# Antibody Fv variants against a Mycobacteriaceae HNH domain-containing protein

Target, an HNH domain-containing protein: MCEQLGCGATTDLTVDHIIPLTESPELAHEPLNCRVLCRRHNAMRQDHCTDEEREAVLAAIAARKARRARMA

Starting Fv, numbered sequentially along each chain: VH: QVQLQQSGAELARPGASVKLSCKASGYTFTNYIIQWLKQRPGQGLEWIGAINPNDGMTKFTQKFKDKATLTADKSSTTAYMQLSSLASEDSAVYYCARELLFRYSTGYWGQGTTLTVSS VL: QAVVTQESALTTSPGETVTLTCRSSTGAITEDDIVNWVQEKPDHLFTGLIGGPGYRIPGVPARFSGSLIGDKAALIITGAQTEDEAIYFCALYVNSIWVFGGGTKLTVL

In silico complex, binder last:
Amino acid sequence: MCEQLGCGATTDLTVDHIIPLTESPELAHEPLNCRVLCRRHNAMRQDHCTDEEREAVLAAIAARKARRARMA
Amino acid sequence: QVQLQQSGAELARPGASVKLSCKASGYTFTNYIIQWLKQRPGQGLEWIGAINPNDGMTKFTQKFKDKATLTADKSSTTAYMQLSSLASEDSAVYYCARELLFRYSTGYWGQGTTLTVSS
Amino acid sequence: QAVVTQESALTTSPGETVTLTCRSSTGAITEDDIVNWVQEKPDHLFTGLIGGPGYRIPGVPARFSGSLIGDKAALIITGAQTEDEAIYFCALYVNSIWVFGGGTKLTVL
């Protein structure tokens, strides 16, 4: 389902990468770097990632790794 | 320096309507969702709903969908919440907060607007 | 509907590690769930601390971290300080809405 607020479309879905693949191809399958958008909302997205957005995604990945280490 | 500046305290009578504002600065207003929350005295927080300022799409908790109306003005970078058919249980402090991305934090909050509904 | 439950009050001392918990009525909170932590200080001063997947908001001291303990989410304050005396809320994203807990009043003596 499209994750855009109020949309909820279930067809014509795409994967949006918060940190673009051209910047970080190693994050292509990282769920914390991915969201599901319908094609219309994906086309409305700007192509660049802000520093705040990049920092948030990377910090979230690090936090998940730390949580998993504590649970092991 | 993300900042959300809310409008001042409101005093209203039962049955009236009020429109609260949330002026955003320090970021691109249309990029991020504005959420609205309610806190009654001595109680926790209730999530009212959110608006995407880019396209005006909204979502509400079922409790508030007939109570609250959310709008956003791109030119003034201001989000608004109108509360209708005011009653005493609507007396509360109301907050706006910016959501960074879907699933990411609402780290930046307005200072709150106190609404008192008095007969 | 989902109910999110937190301790009503906790007391700690400066320098101690304190853990606040957040429980969902709908089941265990896992790393696939989205949990926010928010601090309220006197005169309705709200500040986000920890975002959905564990993101620490810029400016939040490193002593604050988000974790999972058993079937609950946790906010851990490692080396509590007197200025950490506040009310702490967790919020859980459930069925496309945010559900807030009742808040934990933390006292630091």

All structures and binding effects here were computed, and experiments might show otherwise.

## The second CDR loops and heavy CDR3

The first variant was heavy I51N/light Y55V. Heavy I51 had grazed target L5, while light Y55 lay against target helix residues A56 and A59. The predicted interface was worse than that of the parent, the best design so far. No reliable pose emerged, though valine may have been too short to cover the alanines.

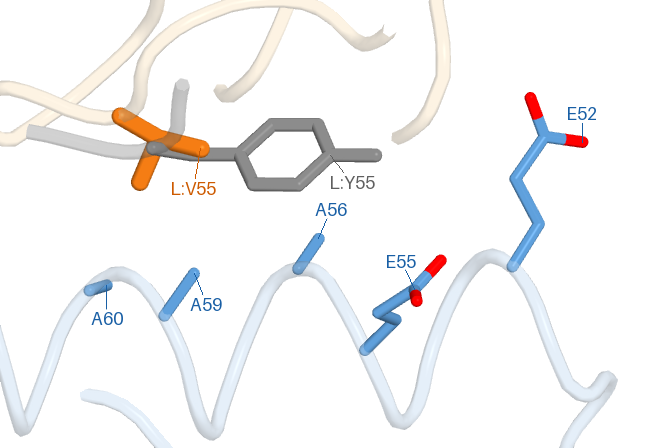
Light Y55V near target A56 and A59, with the old side chain gray, the new one orange and target residues blue. Throughout, dashed lines are the polar contacts of just the one model drawn; only those that persist from model to model count as bonds in the text.

Heavy N52D put an acid where asparagine had brushed target Q4 and L5. Under this change, modelled binding was worse. The pose was uncertain, but a second negative charge near heavy D55 may have strained the loop.

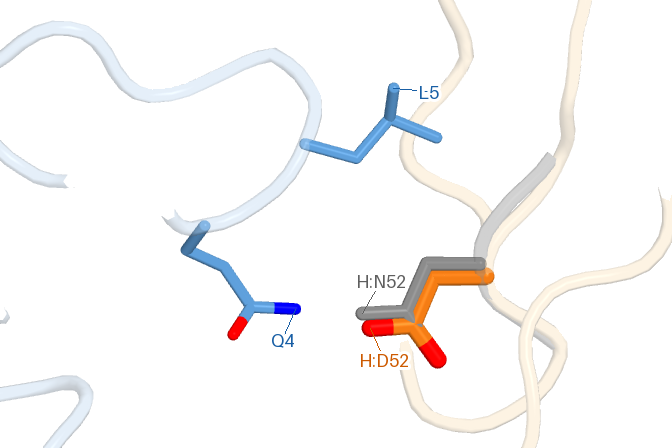
Heavy N52D, laid onto the parent's pose, near target Q4 and L5.

Heavy L101D replaced a leucine resting on target I18 and E53. The variant was predicted to engage the target far less strongly than the parent. It found no dependable pose; plausibly, aspartate suited neither the hydrophobic neighbour nor the acidic one.

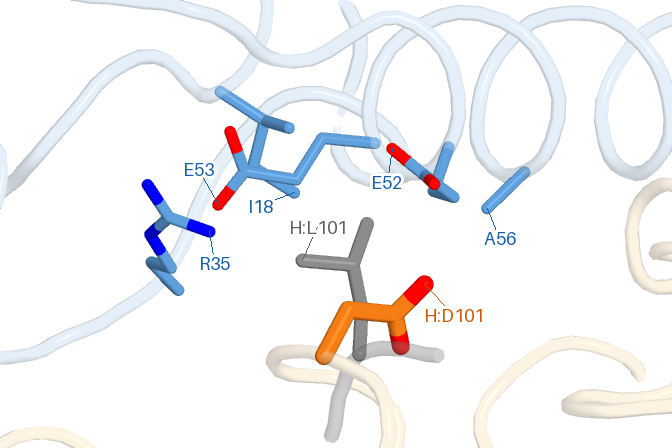
Heavy L101D near target I18 and E53.

Heavy R103I removed an arginine that hydrogen-bonded to the backbone of target P31. The change was expected to improve binding and was carried forward. Isoleucine settled against target I18 and A56, suggesting that this patch preferred a nonpolar partner. Heavy F102 also reached target L37, and heavy Y104 left target L32, A56 and V57 to hydrogen-bond with E3.

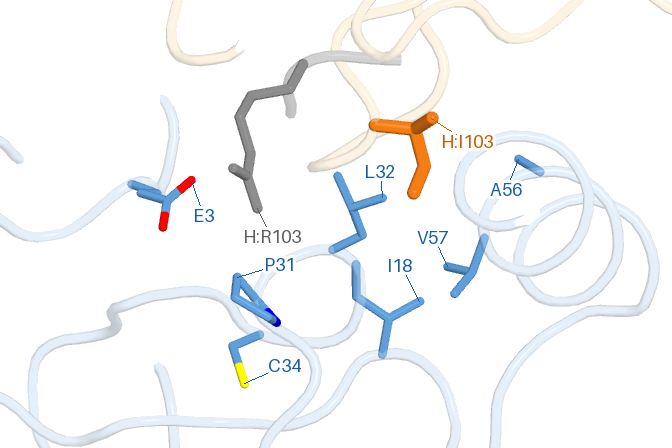
Heavy R103I near target I18, P31 and A56.

In heavy L101V/light P58K, the old residues had only skimmed target E53 and E55, respectively. The computed interface was better than the parent's, and both changes were kept. Light K58 formed a salt bridge with target E55, while heavy V101 made no lasting contact. Light G54 gained a backbone hydrogen bond to target R67, and light Y55 reached target A60. The charge pair was a plausible cause, although neither change was tested alone.

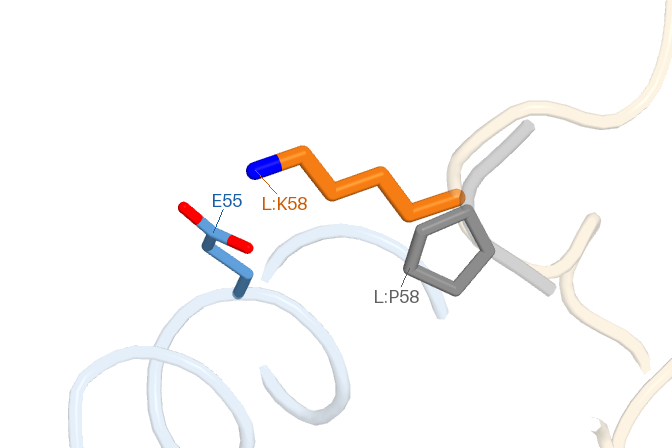
Light P58K beside target E55.

Heavy N52Q/light G54S/light Y55F altered a marginal contact with target Q4 and L5, the backbone bond to target R67, and the ring covering target A56, A59 and A60. Predicted binding was far worse. Without a trustworthy pose, the contacts could not explain the loss.

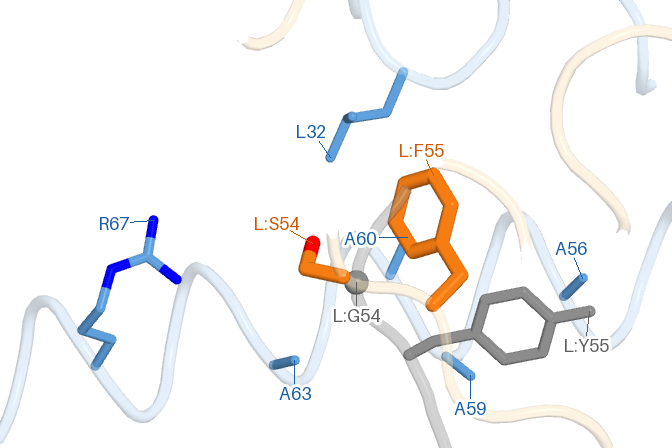
Light G54S/Y55F near target A56, A59, A60 and R67.

## Around target L5 and E52

Heavy Y32F/K59Y changed a tyrosine that hydrogen-bonded to and leaned on target E52, and a lysine lying against target L5. In the model, this variant engaged the target far less strongly than the parent. The pose shifted: heavy Y59 met target G6 and C7 and hydrogen-bonded to H41, but heavy F32 only grazed target T50 and E52, and heavy I33 left target L5. Either the missing hydroxyl or the added bulk could have been responsible.

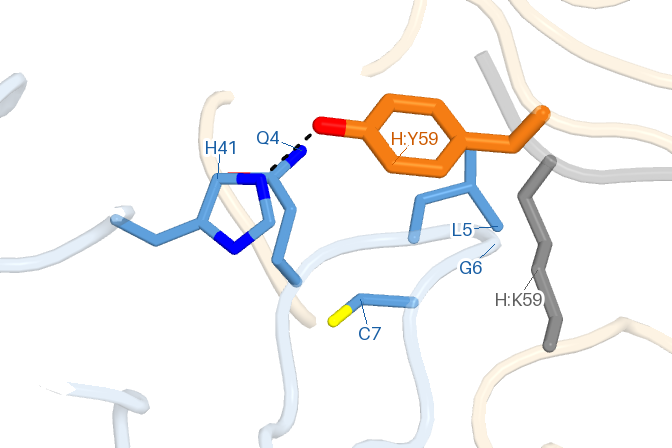
Heavy K59Y near target L5, G6, C7 and H41, with the parent laid onto the new pose.

Heavy R98H replaced the arginine salt-bridged to target E52. It was expected to weaken binding greatly. No convincing pose remained, probably because histidine, shorter and mostly neutral, could not sustain the bridge.

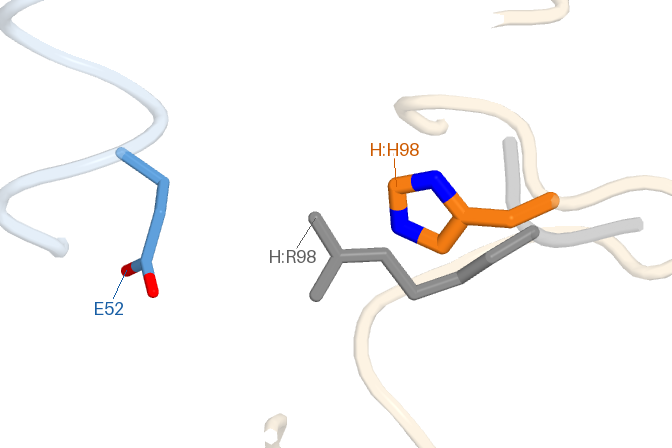
Heavy R98H beside target E52.

Next came heavy N52D/D55N/E99Q. Heavy N52 had brushed target Q4 and L5, heavy D55 had hydrogen-bonded to Q4, and heavy E99 had no stable contact. The predicted interface was better, and this variant became the parent. Heavy D52 and N55 both hydrogen-bonded to target Q4, D52 also rested on target L5, and heavy M57 spread onto target Q4, C7 and H41. Since N52D alone had fared worse in an earlier parent, the aspartate may have needed a nearby acid neutralized.

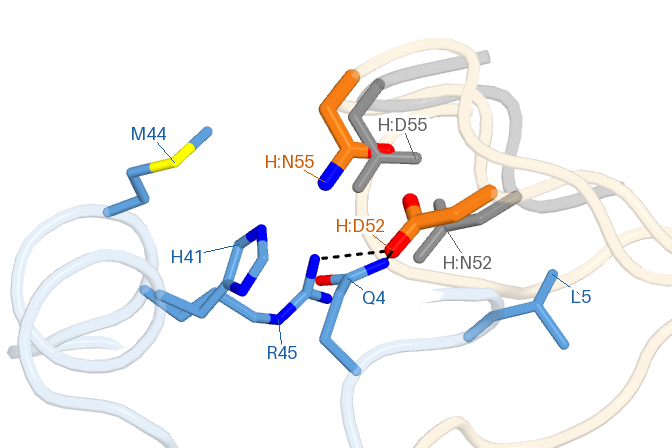
Heavy N52D/D55N near target Q4, L5 and H41.

Heavy I51D charged a position that scarcely reached target L5. Modelled binding was essentially unaffected, and the parent was retained. Aspartate made the same faint contact, suggesting that this side chain contributed little to the interface.

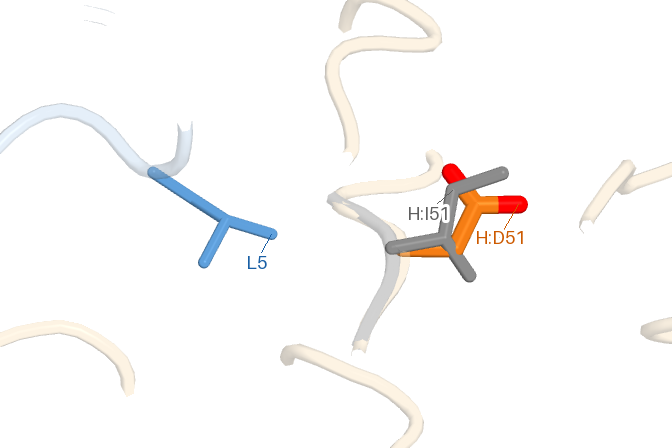
Heavy I51D near target L5.

## Heavy CDR3 and the surrounding loops

Heavy F102I removed a ring nestled among target E3, I18, R35, L37 and R45. The variant was predicted to hold the target far less strongly than the parent. Isoleucine touched only target I18 and E53; heavy I103 also lost target I18, and light G54 its bond to target R67. A broad aromatic face seemed necessary to span this site.

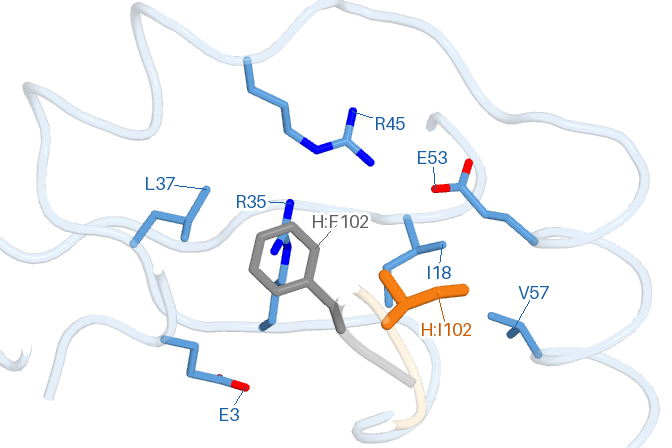
Heavy F102I among target E3, I18, R35, L37 and R45.

Heavy D52N/I103Y/Y104T changed the aspartate on target Q4 and L5, the isoleucine on target I18, E53, A56 and V57, and the tyrosine bonded to target E3. The combination was expected to weaken binding sharply. Heavy N52 still bonded to Q4, but heavy Y103 turned to target L32 and A60, and heavy T104 had no steady partner. Heavy Y32 and N55 lost their hydrogen bonds too. The larger residue at heavy 103 may have fitted poorly, though its effect was not isolated.

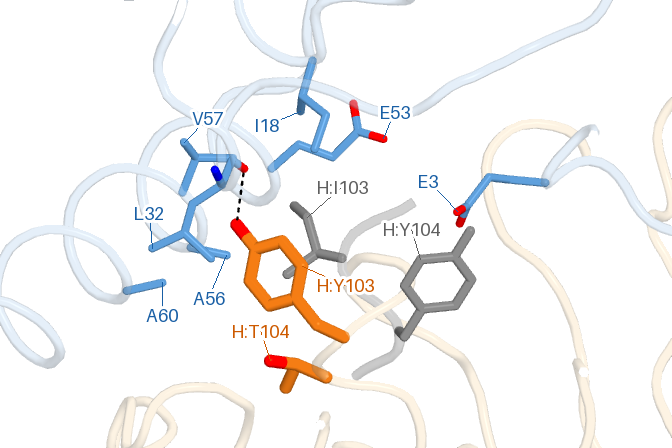
Heavy I103Y/Y104T near target E3, I18, L32 and A60.

Before heavy N55D/heavy L100M/light E31I, these positions had respectively hydrogen-bonded to target Q4, rested on target E52 and formed a salt bridge with target R68. Under the changes, computed binding was far worse. Heavy D55 kept its bond and heavy M100 added target A56, but light I31 lay against target R64 with no bridge, and heavy M57 withdrew from target Q4, C7 and H41. Both the lost charge pair and the pairing of acids at heavy 52 and 55 were plausible causes.

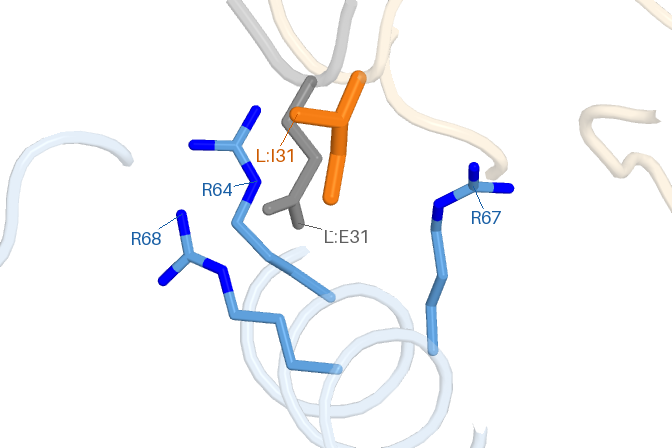
Light E31I near target R64, R67 and R68.

Heavy N31Q/D52T/Y104V altered a glancing contact with target T50, the contacts with target Q4 and L5, and the hydrogen bond to target E3. The modelled variant engaged the target less strongly than the parent. Heavy Q31 pressed against T50 and heavy T52 still bonded to Q4, but heavy V104 and F102 both lacked contact with E3, and heavy A50 left L5. Thinner coverage of the target's N-terminal loop may have outweighed the gains.

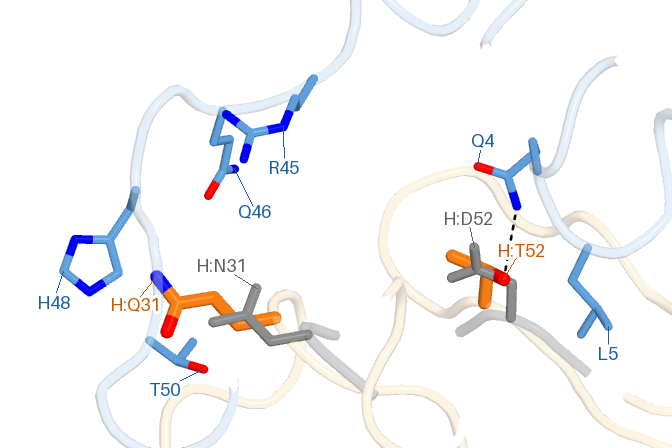
Heavy N31Q/D52T near target Q4, L5 and T50.

Heavy V101E replaced a valine that just reached target R45. It was expected to weaken binding severely. No pose was reliable, as with aspartate here. Despite the nearby arginine, an acid may have been repelled by target E53 or been costly to bury.

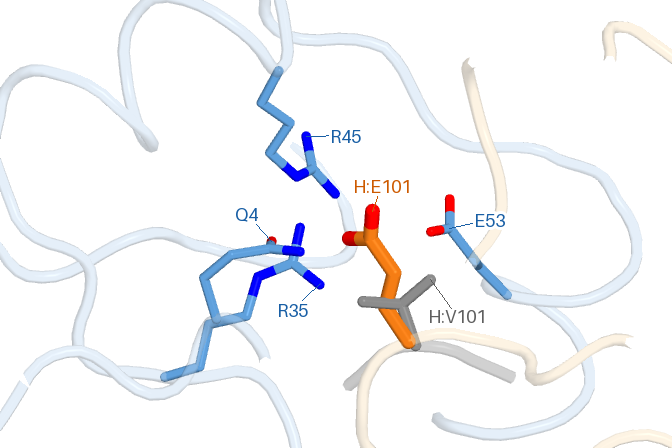
Heavy V101E near target R35, R45 and E53.

## Heavy CDR1 and light CDR2

In heavy I33V/heavy I51P/light P53V, heavy I33 had rested on target L5 and heavy I51 had grazed it. Light P53 had lain against target L32 and A60, with a backbone hydrogen bond to R67. The predicted interface was far worse than the parent's. No clear pose was available to explain this, although adding one proline and removing another could have reshaped both loops.

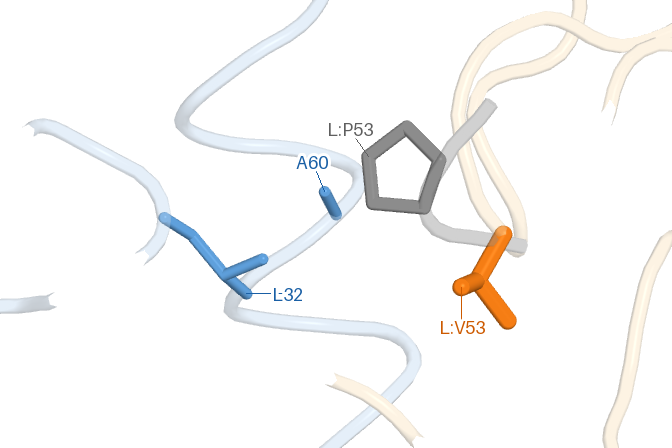
Light P53V near target L32 and A60.

Heavy N31S/heavy I33T/light Y55F changed residues that had skimmed target T50, leaned on target L5 and covered target A56, A59 and A60. Modelled binding was far worse. Heavy S31 hydrogen-bonded to target Q46 and light F55 kept the alanine contacts, but heavy T33 hardly reached L5. Heavy D52 also lost L5, and heavy F102 lost target I18. Poorer hydrophobic packing was a possible cause, though the lost tyrosine hydroxyl could not be excluded.

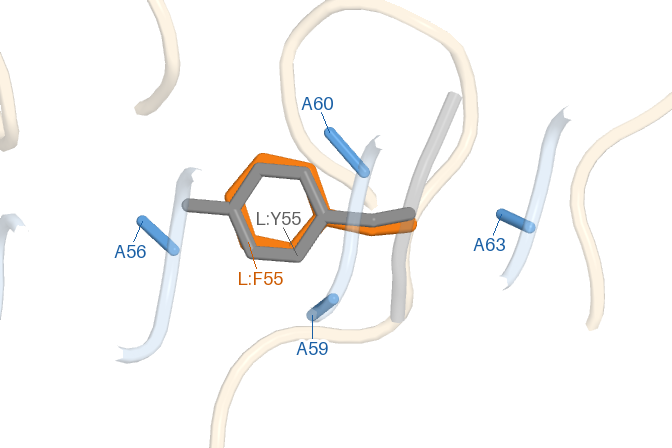
Light Y55F near target A56, A59 and A60.

## The whole interface

The best design carried heavy N52D/D55N/E99Q/L101V/R103I and light P58K. It was predicted to bind far better than the starting Fv, with a confidently modelled interface.

Its sequence: VH: QVQLQQSGAELARPGASVKLSCKASGYTFTNYIIQWLKQRPGQGLEWIGAIDPNNGMTKFTQKFKDKATLTADKSSTTAYMQLSSLASEDSAVYYCARQLVFIYSTGYWGQGTTLTVSS VL: QAVVTQESALTTSPGETVTLTCRSSTGAITEDDIVNWVQEKPDHLFTGLIGGPGYRIKGVPARFSGSLIGDKAALIITGAQTEDEAIYFCALYVNSIWVFGGGTKLTVL

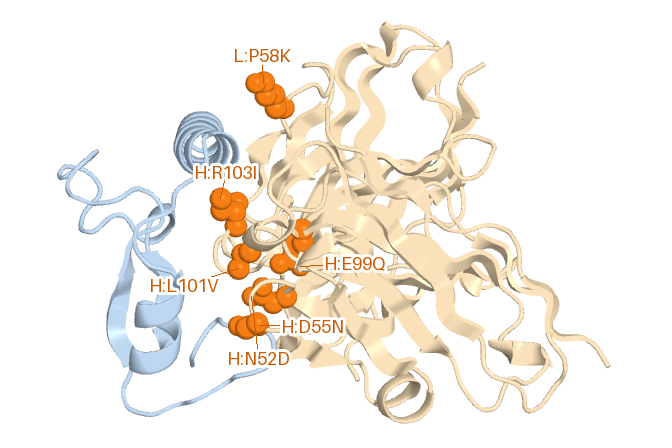
The final complex, with the target pale blue, the binder pale orange and side chains that differ from the start as orange spheres.

The predictions favored a heavy CDR3 with arginine at 98 for target E52, an aromatic ring at 102 against target I18, R35, L37 and R45, and a branched nonpolar residue at 103 for target I18 and A56. Single changes supported each of these.

Other preferences were less certain, resting on combined changes. Around the target's N-terminal loop, the models favored hydrophobic heavy I33 on L5, polar heavy D52 and N55 on Q4, and heavy Y104 reaching E3. Along the target's helix, they favored heavy Y32 bonding to E52, light P53 and Y55 over the alanines, and light K58 and E31 opposite target E55 and R68.

The predictions argued against an acid at heavy 101, acids at both heavy 52 and 55, and smaller replacements at heavy 98 or 102.